The target was thiamine-phosphate synthase from Chloroflexota: MNNLLLDTNGVCLVTDESYLTDMNFYNKIDMAVKAGLDIVQVRSKSASTIQLYELAHKIRILFPSIKLIINNNIEVALAVNAEAIQLSESSMSPEAVRFKIENRLYIGKSVHSLDAAINAEKSGVDYLIVGTIFPSNSHPGFTASGVDLIKNITSSVSIPVLGIGGITHKNSDSVINNGAFGVAVIGEILHANDVYQATKTLIDNVQYCKAHNK

The starting design was a 72-residue minibinder: MKPIYTESQAANIRRYLQDALDTDDFELDGEDLSPEEIEKQKAIFKAIFRQAIKNLDEDDNVISDEELLRLQ

Folding the sequences together gives this model.
Amino acid sequence: MNNLLLDTNGVCLVTDESYLTDMNFYNKIDMAVKAGLDIVQVRSKSASTIQLYELAHKIRILFPSIKLIINNNIEVALAVNAEAIQLSESSMSPEAVRFKIENRLYIGKSVHSLDAAINAEKSGVDYLIVGTIFPSNSHPGFTASGVDLIKNITSSVSIPVLGIGGITHKNSDSVINNGAFGVAVIGEILHANDVYQATKTLIDNVQYCKAHNK
Amino acid sequence: MKPIYTESQAANIRRYLQDALDTDDFELDGEDLSPEEIEKQKAIFKAIFRQAIKNLDEDDNVISDEELLRLQ
């Protein structure tokens, strides 16, 4: 039984490149953690392996109680004692990753279609991140799929699903009400004027929807 | 904290990591690296891989800065 997401508040912070330029990057994560954030995916499109390790290691040290997901890099995930590795369509296949790591790490997969989600579950991944759900400046040029994609996937697979892309406190309820376990966000937390309050509001919204079984 | 794997599973992962350490075969960052840059990067990769092996063996997963920077 996969317990990675089930023991969380259902809000995952995904990092962006702002750790390179924002002097308050780690203070923002600290405020989010104080508000109840309990899972972070370390992701950086520009990072070398060494840079990704440095980012992940610092987050691990500063916030030892969170669940940590490393994007793509097995060795970094093992070295920082992360809970999971997140795979994209361009990553090594889930089967190949499981052969290397067996049950040491949970495996998540980013998918953009029903067929990909079904195939990922057949490949033995532990959870899915489904996007892009709403229009987002973080993913310019991608077509938003809407919550119908979430509904179709969660009706067809049994593993937990997080929605990603354009999710805010104003629309997170529709993601949960269509069957998602939770949401993954970047800018709603990292670019908020008040990170503590933005995080708390998002967690409260997600938890409210889950408690009322929508 | 508590690993979800068997002893043989842990041994397989350790072998994967140890093979890189034993062969000194790491994918370095950048092109046209000087010998000094190569050895510096290899030392960092070795520390990363050694910490990964240590984490497989222990319940406590906190990595110290000293353990990360250990060089051979």
């Amino acid at each position: 039984m996969n317990n990675l997401l089930l023991d969380t508040n259902g809000v995952c912070l995904v990092t962006d490149e702002s750790y390179l330029t924002d002097m308050n990057f780690y203070n923002k994560i600290d405020m989010a953690v104080k508000a109840g954030l309990d899972i972070v995916q370390v992701r950086s499109k520009s990072a070398s392996t060494i840079q990704l390790y440095e980012l992940a290691h610092k987050i691990r040290i500063l916030f030892p109680s969170i669940k940590l997901i490393i994007n793509n890099n097995i060795e970094v995930a093992l070295a920082v004692n992360a809970e999971a590795i997140q795979l994209s369509e361009s990553s090594m296949s889930p089967e190949a990753v499981r052969f290397k790591i067996e049950n040491r790490l949970y495996i998540g997969k980013s998918v953009h279609s029903l067929d990909a989600a079904i195939n990922a579950e057949k490949s033995g991944v532990d959870y899915l991140i489904v996007g892009t759900i709403f229009p987002s400046n973080s993913h310019p040029g991608f077509t938003a799929s809407g919550v119908d994609l979430i509904k179709n996937i969660t009706s067809s697979v049994s593993i937990p699903v997080l929605g990603i892309g354009g999710i805010t406190h104003k629309n997170s309820d529709s993601v949960i009400n269509n069957g998602a376990f939770g949401v993954a966000v970047i800018g709603e937390i990292l670019h908020a004027n008040d990170v503590y309050q933005a995080t708390k509001t998002l967690i409260d919204n997600v938890q409210y929807c889950k408690a009322h079984n929508k | 904290m508590k690993p979800i794997y068997t002893e043989s599973q842990a041994a397989n992962i350790r072998r994967y990591l140890q093979d890189a350490l034993d062969t000194d075969d790491f994918e370095l960052d950048g092109e046209d690296l000087s010998p000094e840059e190569i050895e510096k990067q290899k030392a960092i990769f070795k520390a990363i891989f050694r910490q990964a092996i240590k984490n497989l063996d222990e319940d406590d997963n906190v990595i110290s800065d000293e353990e990360l920077l250990r060089l051979q």

The site took in three stretches of the target: S48 to Y53, a helix and loop running from I74 to E83, and K100 to Y106, where a helix ends and a loop leads into a strand. The binder laid its first helix mainly against K100 to R104 and its second across the other two stretches. All structures and binding outcomes here were computed from models, and none was measured.

Round 1 made three replacements in the starting binder: I4R, N12D and L68F. I4, in the N-terminal loop, grazed target N103; N12, in helix 1, hydrogen-bonded to target E102; and L68, in helix 3, had no stable contact. The calculation strongly disfavored the variant and could not place it reliably. An aspartate facing E102 would plausibly be repelled, though the three effects could not be separated.

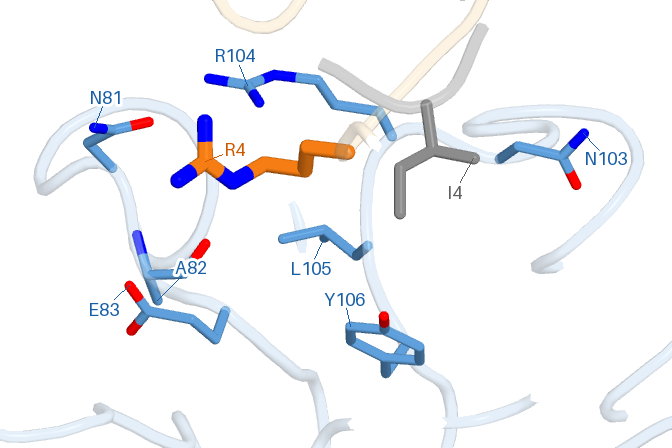
I4R laid onto the earlier pose near target N103 and R104, with the old side chain gray, the new one orange and target residues blue. The close-ups each come from a single predicted structure, whose polar contacts are dashed; only those that persist from model to model count as bonds in the text.

Round 2 returned to the start with K2R and T6S, at loop positions that had no consistent target partner. This design was predicted to bind far more tightly and became the incumbent. R2 lay against target N81 and E83, despite the nearby positive charge of R104, and binder P3 settled onto target R104 and L105. S6 still made no lasting contact, so better anchoring of the N-terminus is a likely explanation, although neither replacement was tested alone.

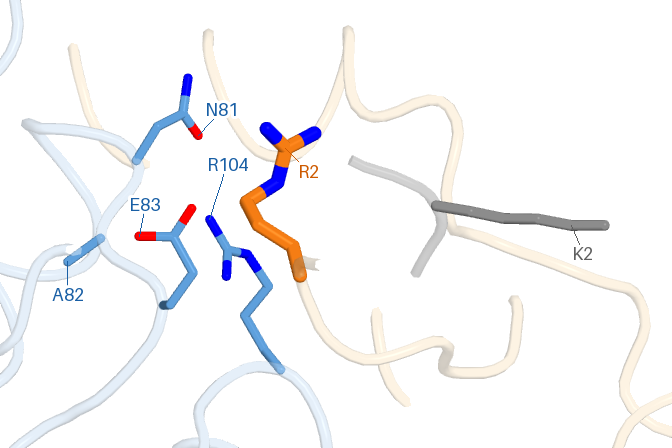
K2R, with the old binder laid onto the new pose, beside target N81, A82, E83 and R104.

Q9N, D29N and N55I came together in round 3. Q9 in helix 1 had touched target E102 and N103, loop residue D29 had hydrogen-bonded to target T49, and N55 in helix 2 had bonded to the target backbone at L78 and A79. Predicted binding was weaker, and the set was dropped. N9 found backbone hydrogen bonds at target I101, N103 and R104, but N29 let go and I55 kept only a contact with target N81. The polar anchors lost at 29 and 55 probably outweighed any gain at 9.

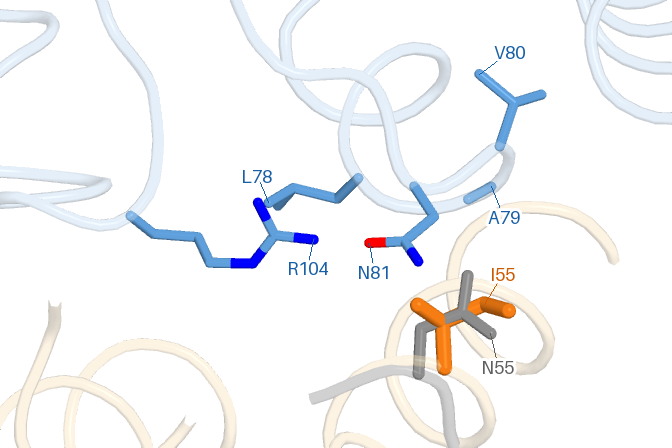
N55I with target L78, A79, V80, N81 and R104.

Round 4 tested I4P, at the loop residue that only brushed target N103. The variant was predicted to bind much more weakly. Proline made no stable contact, and the binder shifted, taking its R2 off target E83 and its P3 off target R104 and L105. Proline restricts the backbone, so it may have prevented the loop from presenting those neighbors.

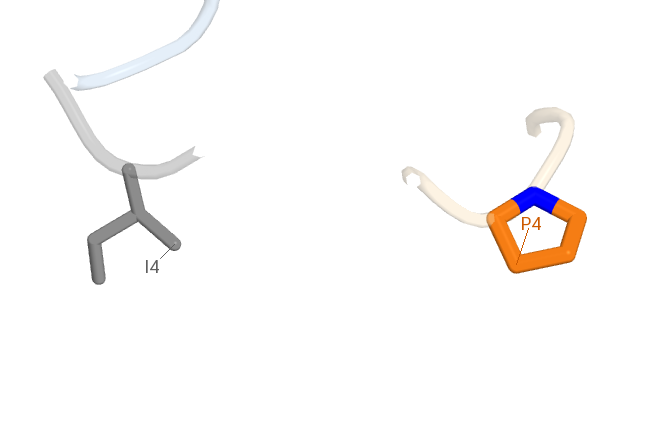
I4P, with the old binder laid onto the new pose and no target residue close enough to draw.

In round 5, M1K changed a terminal residue that skimmed target K67, E83 and Y106, while F49I changed a helix 2 residue resting against target E75. The calculation had no real preference, so the incumbent stayed. K1 sat near the like charge of target K67, and I49 still reached E75, suggesting that this contact did not require an aromatic ring.

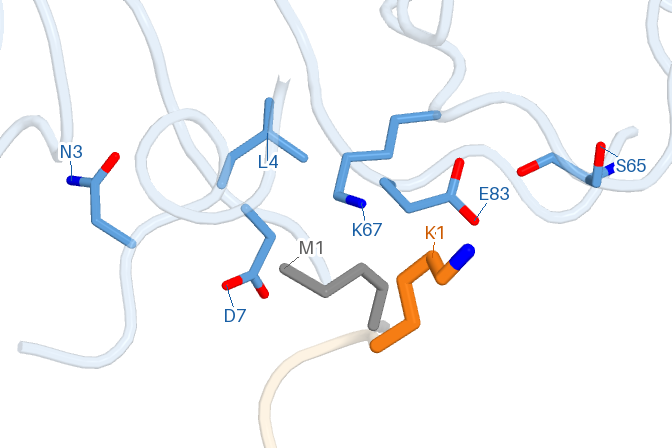
M1K with target N3, L4, D7, K67 and E83.

Round 6 introduced I13E in helix 1, where the isoleucine nestled against target I101, E102 and R104. It was heavily disfavored by the calculation. The glutamate touched target L78 and R104 but no longer I101 or E102. Partly burying a carboxylate among hydrophobic side chains costs it its hydration, and the nearby arginine apparently did not compensate.

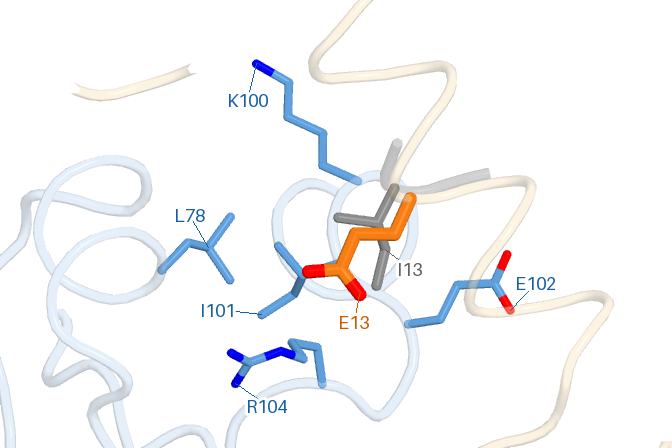
I13E among target L78, K100, I101, E102 and R104.

The replacement in round 7 was L68Y, at a helix 3 leucine just within reach of target N103. Tighter binding was predicted, and this became the incumbent. The tyrosine hydrogen-bonded to N103 while the other contacts held steady. Its greater length and terminal hydroxyl probably let it engage an amide with which a leucine side chain cannot bond.

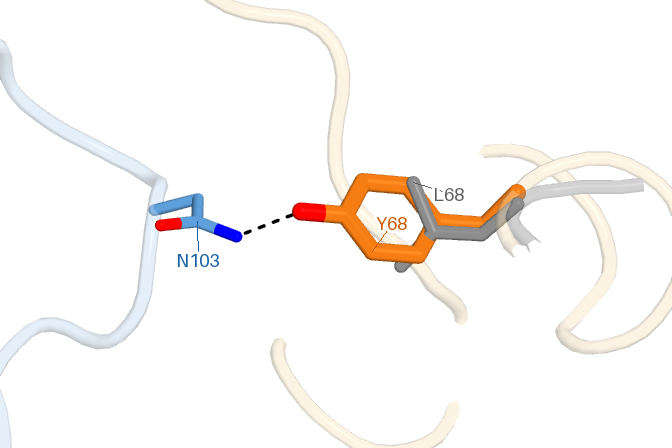
L68Y beside target N103.

Round 8 combined M1F, Q9R and Y16N. M1 had lightly touched target N3, K67 and Y106; Q9 had rested on target E102 and N103; and Y16, in helix 1, had hydrogen-bonded to target E75 while leaning on K100. The variant was predicted to bind far more weakly. No dependable bound arrangement emerged, so contacts could not identify the cause. Asparagine may have been too short at 16, or arginine too large at 9.

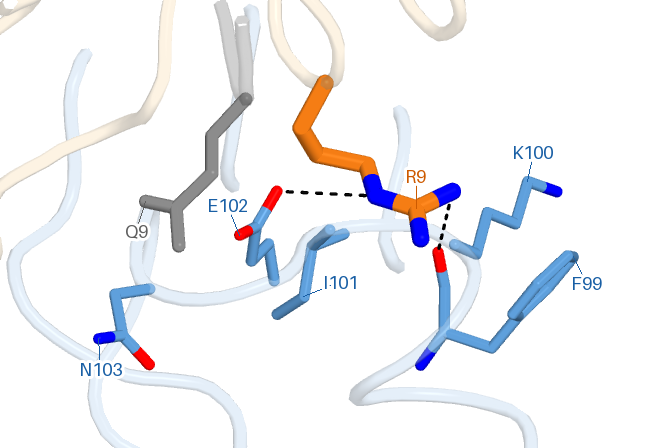
Q9R with the target stretch from F99 to N103.

For round 9 the replacements were I13V, Y16L and D29A. The original residues engaged, respectively, target I101, E102 and R104; E75 and K100; and S48 and T49. The calculation disfavored the combination by a wide margin. V13 no longer reached R104, L16 kept K100 but lost the bond to E75, and A29 gave up the bonds to T49. Each side chain had shrunk, and the penalty could have come from any or all of them.

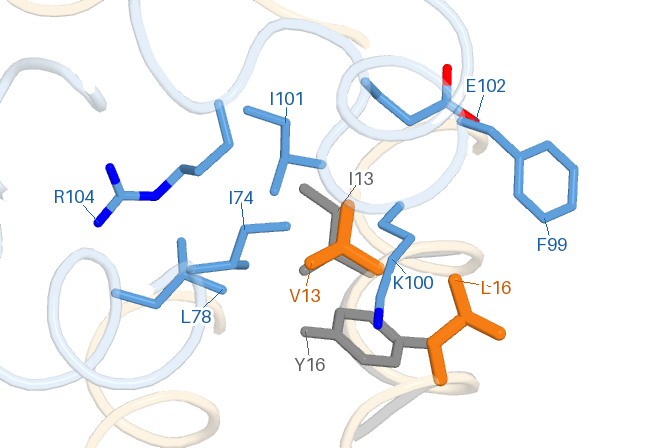
I13V and Y16L with target L78, K100, I101, E102 and R104.

Round 10 made the single replacement Y5I, where the loop tyrosine lay over target N103 and R104. Predicted binding was essentially unchanged, and the incumbent kept its tyrosine. Isoleucine covered the same residues, which suggests that a moderate nonpolar surface was enough here.

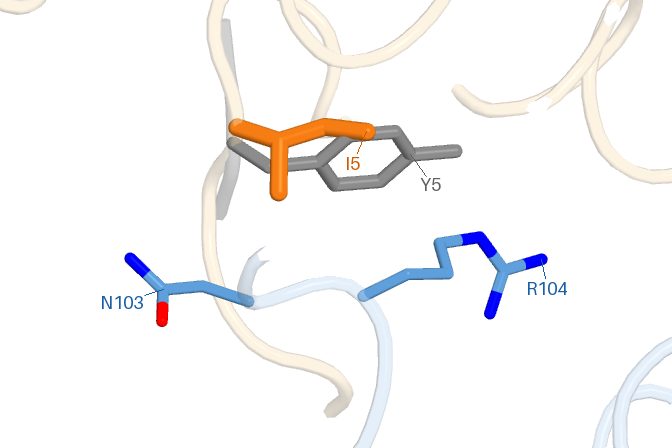
Y5I next to target N103 and R104.

Round 11 joined Y5I to Q9N and I44G. Y5 had contacted target N103 and R104, Q9 target E102 and N103, and I44, in helix 2, target I50. The calculation favored this set, and all three replacements passed into the new incumbent. I5 preserved its contacts, while N9 hydrogen-bonded to the target backbone at I101 and N103. G44 nearly lost I50, but binder I48 picked it up. The shorter amide at 9 seemed well matched to the target loop, as in round 3. Still, with Y5I neutral alone, the gain could have belonged to Q9N, I44G or the combination.

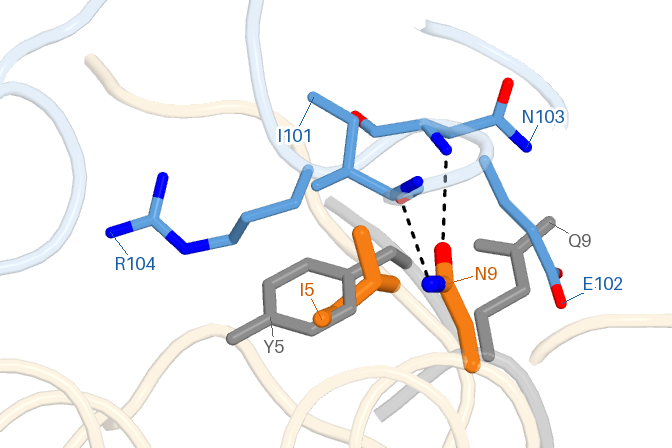
Q9N and Y5I along target I101, E102, N103 and R104.

In round 12, Q51F replaced a helix 2 glutamine that sat against target A79. Much weaker binding was predicted. The ring kept A79 and added target Y53, but elsewhere binder N9 lost its backbone hydrogen bonds. Accommodating the ring may have nudged the binder enough to spoil that polar fit.

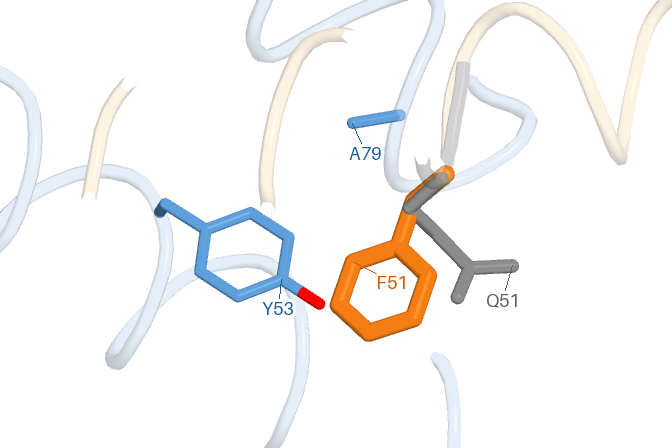
Q51F with target Y53 and A79.

Round 13 tried R2L, where the arginine ran along target N81, A82 and E83, close to R104. The variant was predicted to bind about as tightly as the incumbent, and R2 was retained. Leucine touched N81, E83 and R104, while binder P3 lost target L105. A positive charge therefore seemed dispensable, perhaps because attraction to E83 had been offset by repulsion from R104.

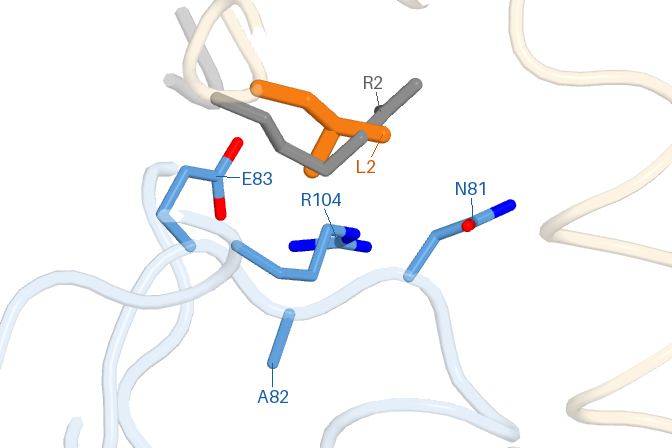
R2L beside target N81, A82, E83 and R104.

With Q51Y, round 14 revisited the glutamine next to target A79. The calculation came out strongly against it. Tyrosine reached target Y53 as well as A79, but the binder's N-terminal contacts rearranged and its N9 lost the bond to target I101. Since phenylalanine had behaved similarly, ring bulk was the likely problem, with or without a hydroxyl.

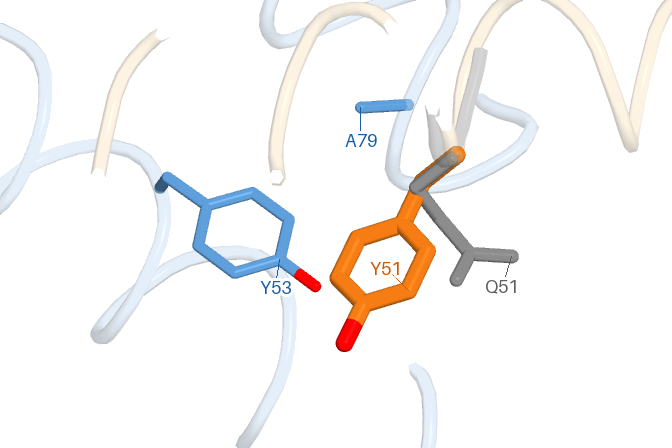
Q51Y with target Y53 and A79.

Round 15 paired N9K with K40L. N9 had bonded to the target backbone at I101 and N103, whereas K40, in helix 2, only grazed target I50. The pair was predicted to bind far more weakly, and the model gave no trustworthy placement. Lysine cannot both donate and accept hydrogen bonds as an amide does, which makes N9K the likelier cause, though K40L could not be excluded.

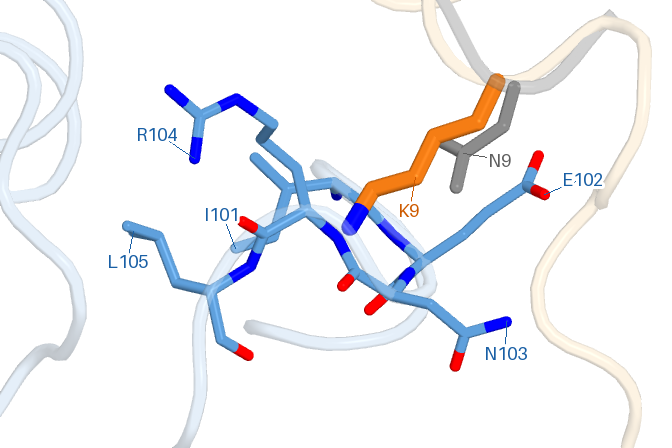
N9K laid onto the earlier pose, with target I101 through L105.

Round 16 made D29Y, at the aspartate that touched target S48 and hydrogen-bonded to the side chain and backbone of T49. This was sharply disfavored by the calculation. Tyrosine retained only the S48 contact. A small carboxylate suits the exposed backbone NH and hydroxyl at the start of a helix, which may explain why asparagine, alanine and tyrosine all failed to hold T49.

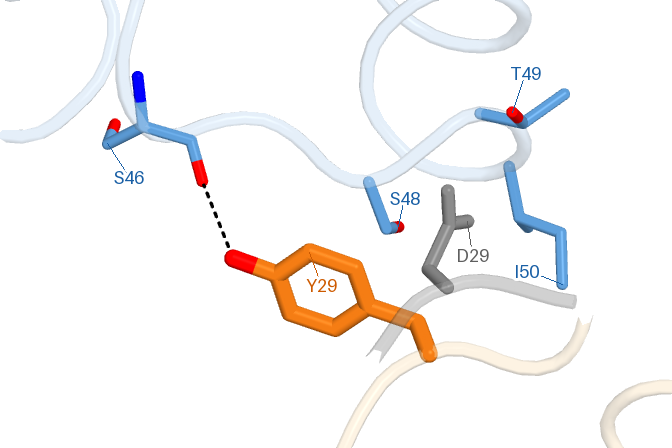
D29Y with target S46, S48, T49 and I50.

In round 17, I5W replaced the isoleucine lying across target N103 and R104. Predicted binding was much weaker, and the incumbent stood. Tryptophan kept only R104, and binder N9 lost its bond to the N103 backbone. Both tyrosine and isoleucine had fitted here, so the larger indole probably exceeded the available room.

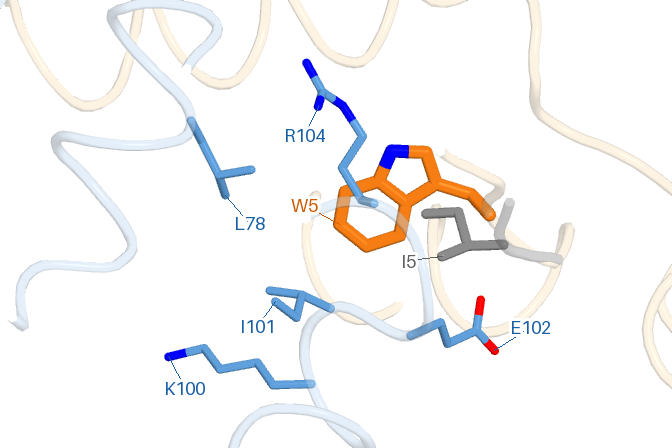
I5W, with the old binder laid onto the new pose, near target L78, I101, E102 and R104.

The best design overall came from round 11. It carried K2R, Y5I, T6S, Q9N, I44G and L68Y, had a confidently modelled interface, and was predicted to bind far more tightly than the start. Its sequence was: MRPIISESNAANIRRYLQDALDTDDFELDGEDLSPEEIEKQKAGFKAIFRQAIKNLDEDDNVISDEEYLRLQ

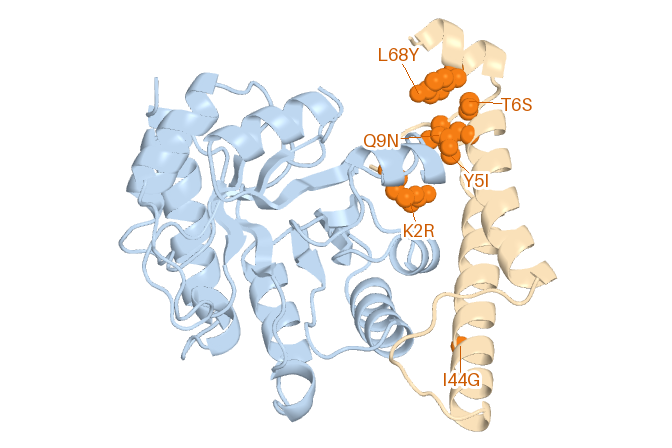
The whole final complex, with the target pale blue, the binder pale orange and side chains that differ from the start as orange spheres.

The predictions favored a binder that fitted closely around the target's I101 to Y106 segment. On the binder, that meant a short amide at 9 for the exposed backbone, N12 facing target E102, a hydrophobic isoleucine at 13, isoleucine or tyrosine at 5, and tyrosine at 68 to reach target N103. At the N-terminus, arginine or leucine at 2 served against target N81 and E83, with P3 alongside. The best design also kept its other polar anchors: Y16 to target E75, D29 to target T49, and N55 to the target backbone at L78 and A79. Of those anchors, only D29 was tested alone. Binder I48, F49 and A52 supplied nonpolar contact along helix 2.

The calculation disfavored proline at 4, tryptophan at 5, glutamate at 13, tyrosine at 29, and phenylalanine or tyrosine at 51. Long basic residues at 9 and aspartate at 12 were also suspect, though seen only in combinations. Above all, the predictions argued against adding bulk where it cost the binder its hydrogen bonds to the target's backbone.